Target, DUF952 domain-containing protein from Oculatella sp. LEGE 06141: MGLIIHIAHPEHWQTAQTQGEYRPEGLEVEGFIHCSTVEQVIQVANAFYRGQHGLVLLVIDMERVRSPIKVEPPIHPNPEQADSVAEEQYPHIYGSLNLDAIVQVVDFSPNANGTFTLPAALKSV
Starting binder, a minibinder of 79 residues: MDYRRLYEELIRRVKRHLGKEAAREIYRMLYREGEKARSAAELEELLEFAKELIKSFGPEERRRLAGVYMFLYNALRSR

The two are predicted to dock like this:
Amino acid sequence: MGLIIHIAHPEHWQTAQTQGEYRPEGLEVEGFIHCSTVEQVIQVANAFYRGQHGLVLLVIDMERVRSPIKVEPPIHPNPEQADSVAEEQYPHIYGSLNLDAIVQVVDFSPNANGTFTLPAALKSV
Amino acid sequence: MDYRRLYEELIRRVKRHLGKEAAREIYRMLYREGEKARSAAELEELLEFAKELIKSFGPEERRRLAGVYMFLYNALRSR
Repeated sequence: MGLIIHIAHPEHWQTAQTQGEYRPEGLEVEGFIHCSTVEQVIQVANAFYRGQHGLVLLVIDMERVRSPIKVEPPIHPNPEQADSVAEEQYPHIYGSLNLDAIVQVVDFSPNANGTFTLPAALKSV
Repeated sequence: MDYRRLYEELIRRVKRHLGKEAAREIYRMLYREGEKARSAAELEELLEFAKELIKSFGPEERRRLAGVYMFLYNALRSR
């Protein structure tokens, strides 16, 4: 039962702290917030967030999230890599994220080469 | 760039039915245009077009385009 992780850009997280709920632009556009498990988050970060600074990881207790959560496969982000392998499933939050579902906020910076590794704070979760 | 005019036929076709293959066509188009973009301003224009296109579909259809916004937004932030 569990914890899921969301990689948040600083502009969306800063806005959430002022407004009292997390509503990133992607939620308005796609209809849900992208999440991952602790085991998935680094591959997502290295695939999509390489070299980006100021990010935070929102560690979310699924039991506390008020919006519906669905676990479903993503579309492939690079169409040239669209192989017919079984697609990995990711948690999606269908609505805004209530802040009291966030049990930890972890600064998330890339290594010097732009890649990410799991922060020490998340190794105990 | 006026992406709505440039891709008018594709948009009309996929608006009739957004299935798995049509979603891949949109993804391929947006990915290629993102790679062609020479500046952050061009990526911003493409992102705005992509946002309007995705939002023009219903909730069920938007799921077929999951990840497109995330890809483009992060491409812009990498420039």

The binder meets the target through three of its helices. Helix 2 lies along the target's proline-rich loop, where Y27, R28 and Y31 pack on P79. Helix 3 brings K51 to E25, with I54 and K55 beside V29. Helix 4 does most of the work: Y69 reaches E25 and E30, A66 sits against F32, M70 against F48, N74 hydrogen-bonds to H9 and Q52, and R77 pairs with E11. The target surface is thus a mixture of acidic residues, aromatic rings and prolines. Every structure and every outcome described here is computed by a prediction model; none has been measured in the laboratory.

The first mutant combines three edits in helix 4, R62Y, N74S and R77Y, and is predicted to be badly damaged. In the working design, R62 lightly touches E28, V29 and E30, N74 hydrogen-bonds to H9 and Q52, and R77 forms a salt bridge with E11. The model cannot settle the mutant on the target with confidence. Two positive charges facing acidic residues are gone, which may contribute, but the three effects cannot be separated. The working design is unchanged.

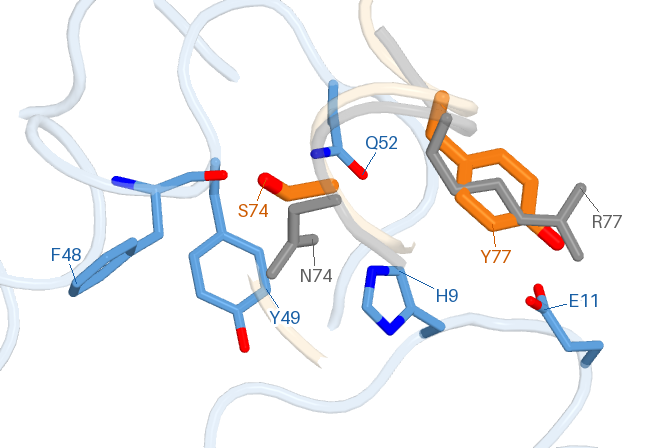
Close-up of N74S and R77Y, with the old side chains in gray, the new ones in orange and the target's H9, E11, F48, Y49 and Q52 in blue. These views use one predicted model apiece and draw its polar contacts as dashes; a bond that most other predictions lack is treated as absent in the text.

Next come K51R, A66D and Y69D together, another combination the model finds highly damaging. K51 pairs with the target's E25, A66 packs on F32, and Y69 hydrogen-bonds to E25 while lying over G26, V29 and E30. The mutant has no reliable predicted placement. K51R keeps its positive charge, whereas Y69D puts an acid where the target is already acidic, so repulsion is a plausible cause. The trio is dropped.

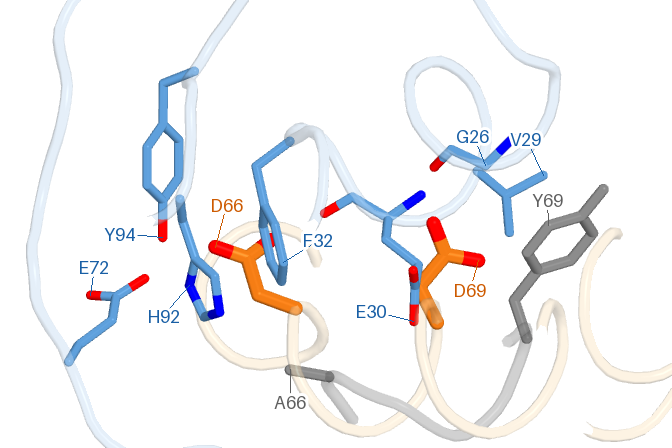
Close-up of Y69D and A66D beside the target's G26, V29, E30, F32, E72, H92 and Y94.

Y31W, a single edit in helix 2, is predicted to be advantageous. Y31 packs on N78 and P79; W31 reaches F48, P77 and P79 instead. The larger aromatic surface probably suits this ring-and-proline patch. Elsewhere, M70 now packs on Y49, and N74 gains a hydrogen bond to the backbone of F48. Y31W is carried forward.

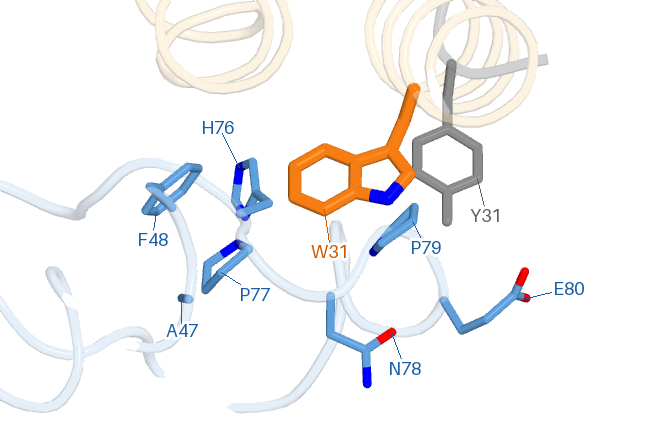
Close-up of Y31W with the target's A47, F48, H76, P77, N78, P79 and E80.

One turn earlier in helix 2, the edit Y27N makes the mutant much less likely to bind, by the model. Y27 packs on H76 and P79 and hydrogen-bonds to the backbone of H76. Asparagine is polar too, but it lacks the aromatic ring, which may be what the prolines need. No dependable pose emerges, and Y27 stays.

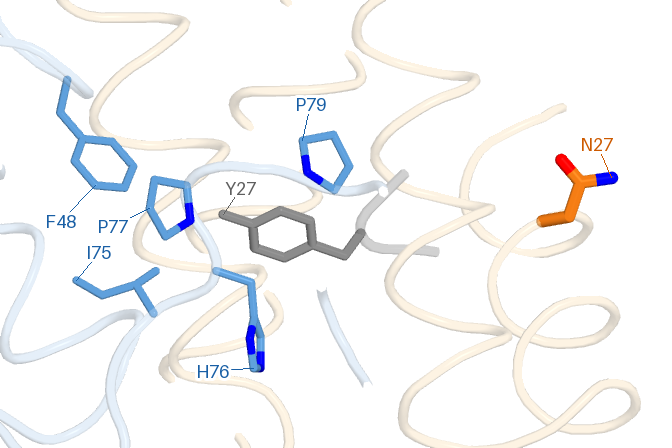
Close-up of Y27N with the target's F48, I75, H76, P77 and P79.

R24Y, R32N and F71L are tried as a set, and the modelled interaction becomes far weaker. R24 forms a salt bridge with D83, F71 packs on F48, and R32 has no steady contact with the target. Tyrosine cannot replace the charge at 24, and leucine is not aromatic. Either loss could matter, but the set does not show which does. The working design keeps all three original residues.

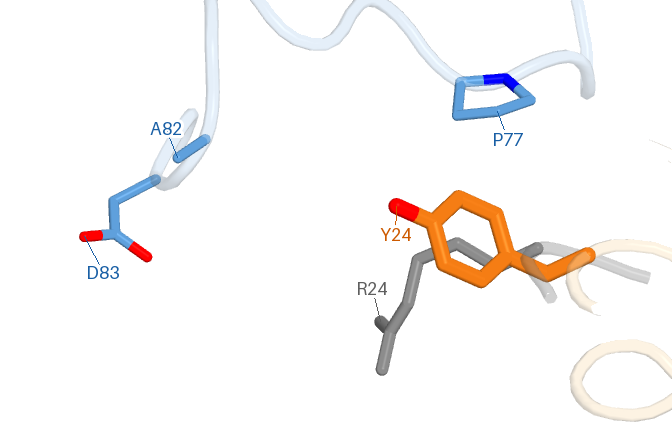
Close-up of R24Y with the target's P77, A82 and D83.

R62N tests position 62 alone, and the prediction is severe damage. R62 only grazes E28, V29 and E30, so its contacts alone do not account for so large an effect. One possibility is that its positive charge matters beside E28 and E30, since asparagine is neutral. The edit is not kept.

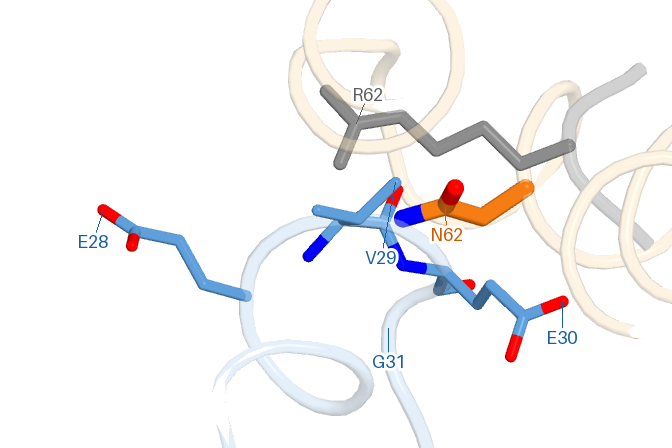
Close-up of R62N with the target's E28, V29, E30 and G31.

At position 74, N74F is also predicted to be strongly damaging. N74 hydrogen-bonds through its side chain to H9 and to the backbone of F48, and through its own backbone to Q52, while packing on F48, Y49 and Q52. Phenylalanine's side chain cannot form hydrogen bonds, a likely reason for the model's loss of confidence. N74 remains.

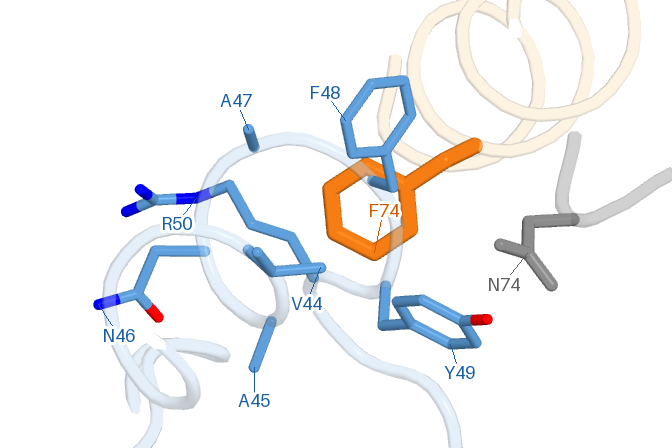
Close-up of N74F with the target's V44, A45, N46, A47, F48, Y49 and R50.

N74S, seen earlier in a group, now stands alone, and by the model this mutant too is much less likely to bind. Serine is polar and can hydrogen-bond, but it is smaller than asparagine and may not span the same distance to H9 and F48. Again the pose is uncertain, and the working design stands.

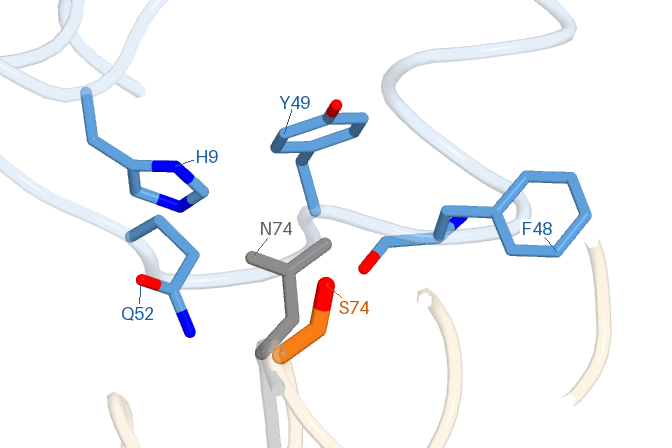
Close-up of N74S with the target's H9, F48, Y49 and Q52.

A66K replaces a small side chain in helix 4 with a long, charged one, and the predicted interaction weakens greatly. A66 packs on F32. Lysine's bulk probably fits poorly at this close contact, even with E30 nearby, and the model gives no trustworthy placement. Alanine is retained.

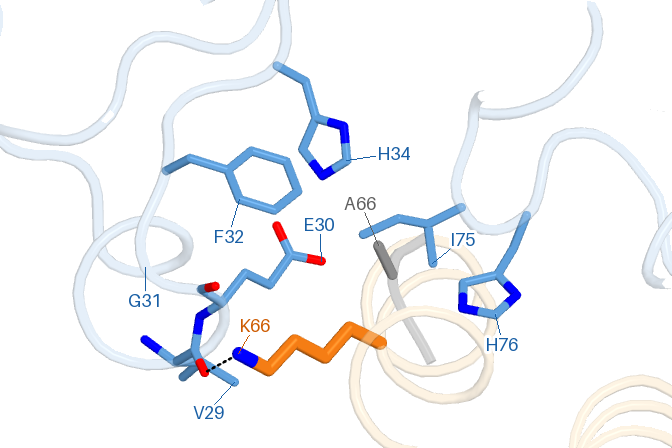
Close-up of A66K with the target's V29, E30, G31, F32, H34, I75 and H76.

L18P lies in the loop between helices 1 and 2, away from the target, and is predicted to be advantageous. Neither L18 nor P18 touches the target steadily. Proline may make the loop more rigid, but the contacts cannot confirm that. What they show is distant: R62 gains a hydrogen bond to the backbone of V29, and R77 one to the backbone of H53. P18 joins the working design.

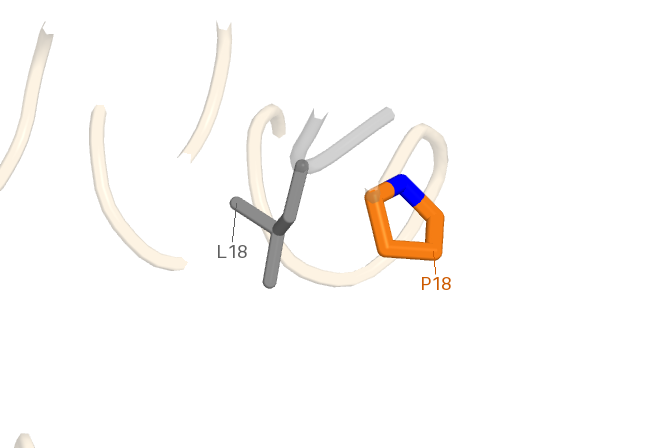
Close-up of L18P, where no target residue is near enough to be drawn.

A66P puts proline inside helix 4, and the model rates the mutant as heavily damaged. P66 actually touches more of the target than A66 does, adding P74 and I75 to F32. However, K51 no longer packs on E25, and R62 loses its hydrogen bonds to the backbones of E28 and V29. Proline tends to disrupt helices, which could explain these losses. A66 stays.

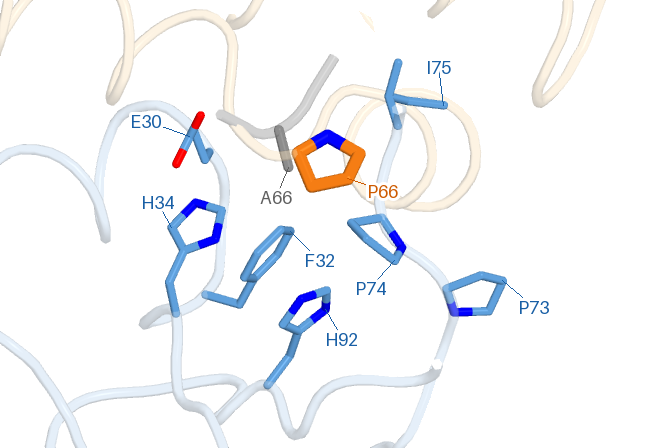
Close-up of A66P with the target's E30, F32, H34, P73, P74, I75 and H92.

E8S, W31F and A40P are made together, and the outcome is again predicted to be strongly damaging. W31 packs on F48; F31 shifts to P77, N78 and P79. Residues 8 and 40 have no steady target contact before or after. G67 loses its backbone hydrogen bond to E30, R77 its bond to the backbone of H53, and S78 its bond to Q52. The smaller ring may matter, as may proline within helix 3; the mutant cannot tell them apart. None of the three is adopted.

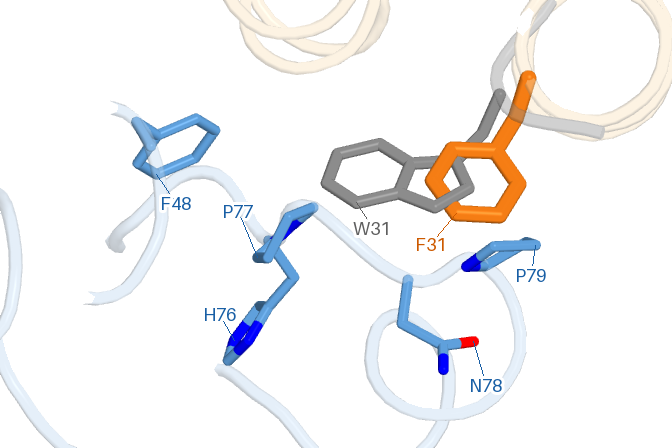
Close-up of W31F with the target's F48, H76, P77, N78 and P79.

W31F returns with R63P and N74R, and this mutant is also far less likely to bind, by the model. Besides W31's packing on F48, the edits affect R63, which packs on F32 and E72, and N74 with its hydrogen bonds to H9 and F48. Arginine at 74 is polar but much larger, so crowding is possible. With no confident placement, the blame stays shared, and the working design is kept.

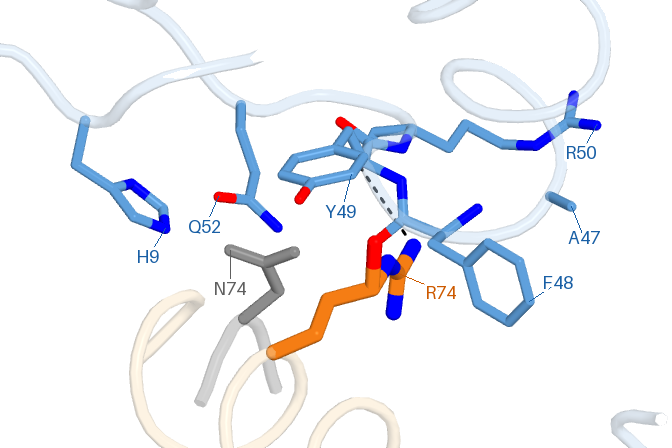
Close-up of N74R with the target's H9, A47, F48, Y49, R50 and Q52.

R63Y, taken alone, is predicted to be tolerated, with essentially no change. Y63 still packs on F32 and E72 and adds P73. Against that, R24 exchanges its salt bridge with D83 for packing on I75, R28 leaves P79, and K51 leaves E25. Gains and losses may roughly cancel. As there is no improvement, R63 is kept.

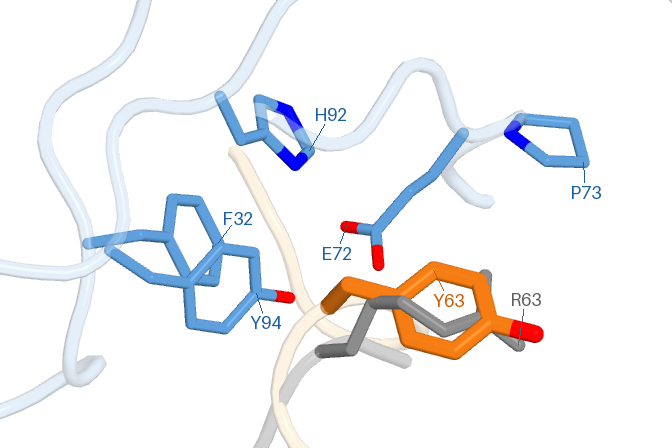
Close-up of R63Y with the target's F32, E72, P73, H92 and Y94.

R63T, at the same position, is predicted to be damaging, though less drastically than many edits above. T63 keeps its packing on E72 but loses F32, and R62 gives up its hydrogen bond to the backbone of E28. Threonine is probably too short to cover both target residues. R63 stays.

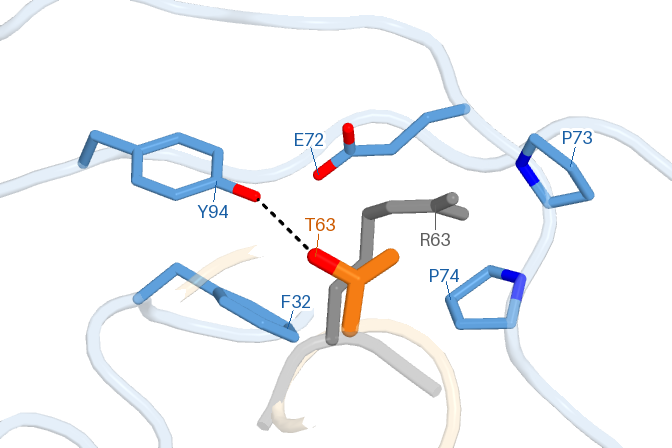
Close-up of R63T with the target's F32, E72, P73, P74 and Y94.

L6K, E9R and Y69R form one mutant, and its modelled interaction gets stronger. Y69 hydrogen-bonds to E25 and packs on E25, G26, V29 and E30; R69 forms salt bridges with both E25 and E30 and still packs on V29 and E30. Opposite charges plausibly favor this exchange. Residues 6 and 9, in helix 1, touch nothing on the target, so their share is unknown. R64 also gains a salt bridge with E87, while R62 loses its hydrogen bonds to E28 and V29. All three edits are carried forward.

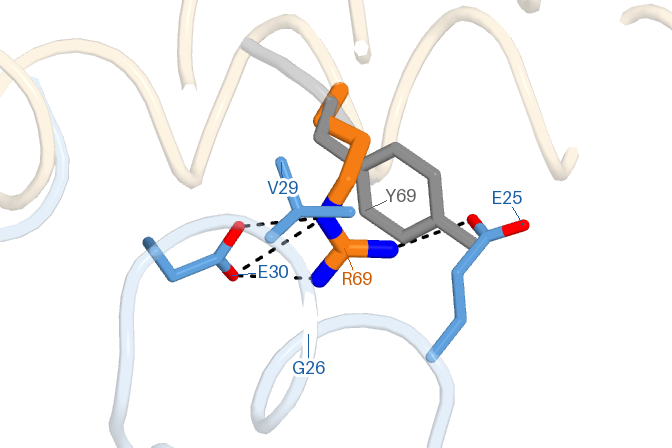
Close-up of Y69R with the target's E25, G26, V29 and E30.

The best design overall is this last mutant, which carries L6K, E9R, L18P, Y31W and Y69R and is predicted to be far better than the start.

Final binder: MDYRRKYERLIRRVKRHPGKEAAREIYRMLWREGEKARSAAELEELLEFAKELIKSFGPEERRRLAGVRMFLYNALRSR

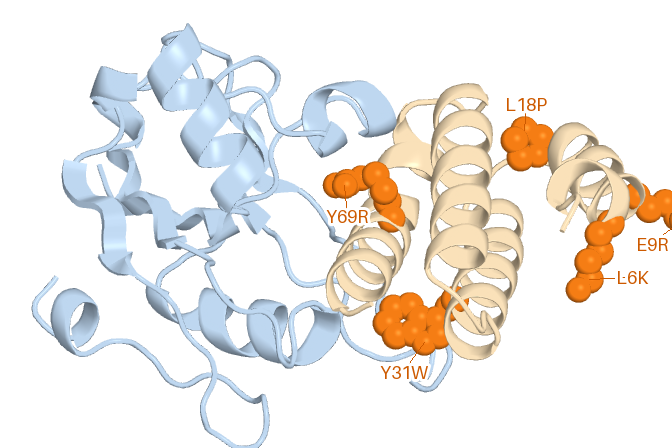
The whole final complex, with the target in pale blue, the binder in pale orange and the side chains that differ from the start as orange spheres.

For this target, the predictions favor a binder that answers acidic residues with positive charge and covers rings and prolines with aromatic side chains. In the final model, R69 pairs with E25 and E30, K51 with E25, R63 with E72, R77 with E11, R24 with D83, and K20 and R64 with E87. Of these, only R63 is tested alone: tyrosine is tolerated there, threonine is not, so reach seems to matter as well as charge. R62 is best left as arginine. The gain with R69 comes alongside two other edits, and the loss with D69 does too, yet both agree with a preference for positive charge.

Position 31 favors tryptophan over tyrosine; phenylalanine fares badly there, but only in company with other edits. Position 27 favors tyrosine over asparagine. N74 appears to need its particular size and hydrogen bonding, since phenylalanine and serine each fail alone in the predictions, and arginine fails within a group. Position 66 favors small, neutral alanine over lysine or proline. The predictions advise against acids facing the target's acidic patch, though that evidence comes from a combined mutant, and against proline at 66 in helix 4. Proline in the loop at 18 is favored, a reminder that a residue away from the interface can still change the predicted result.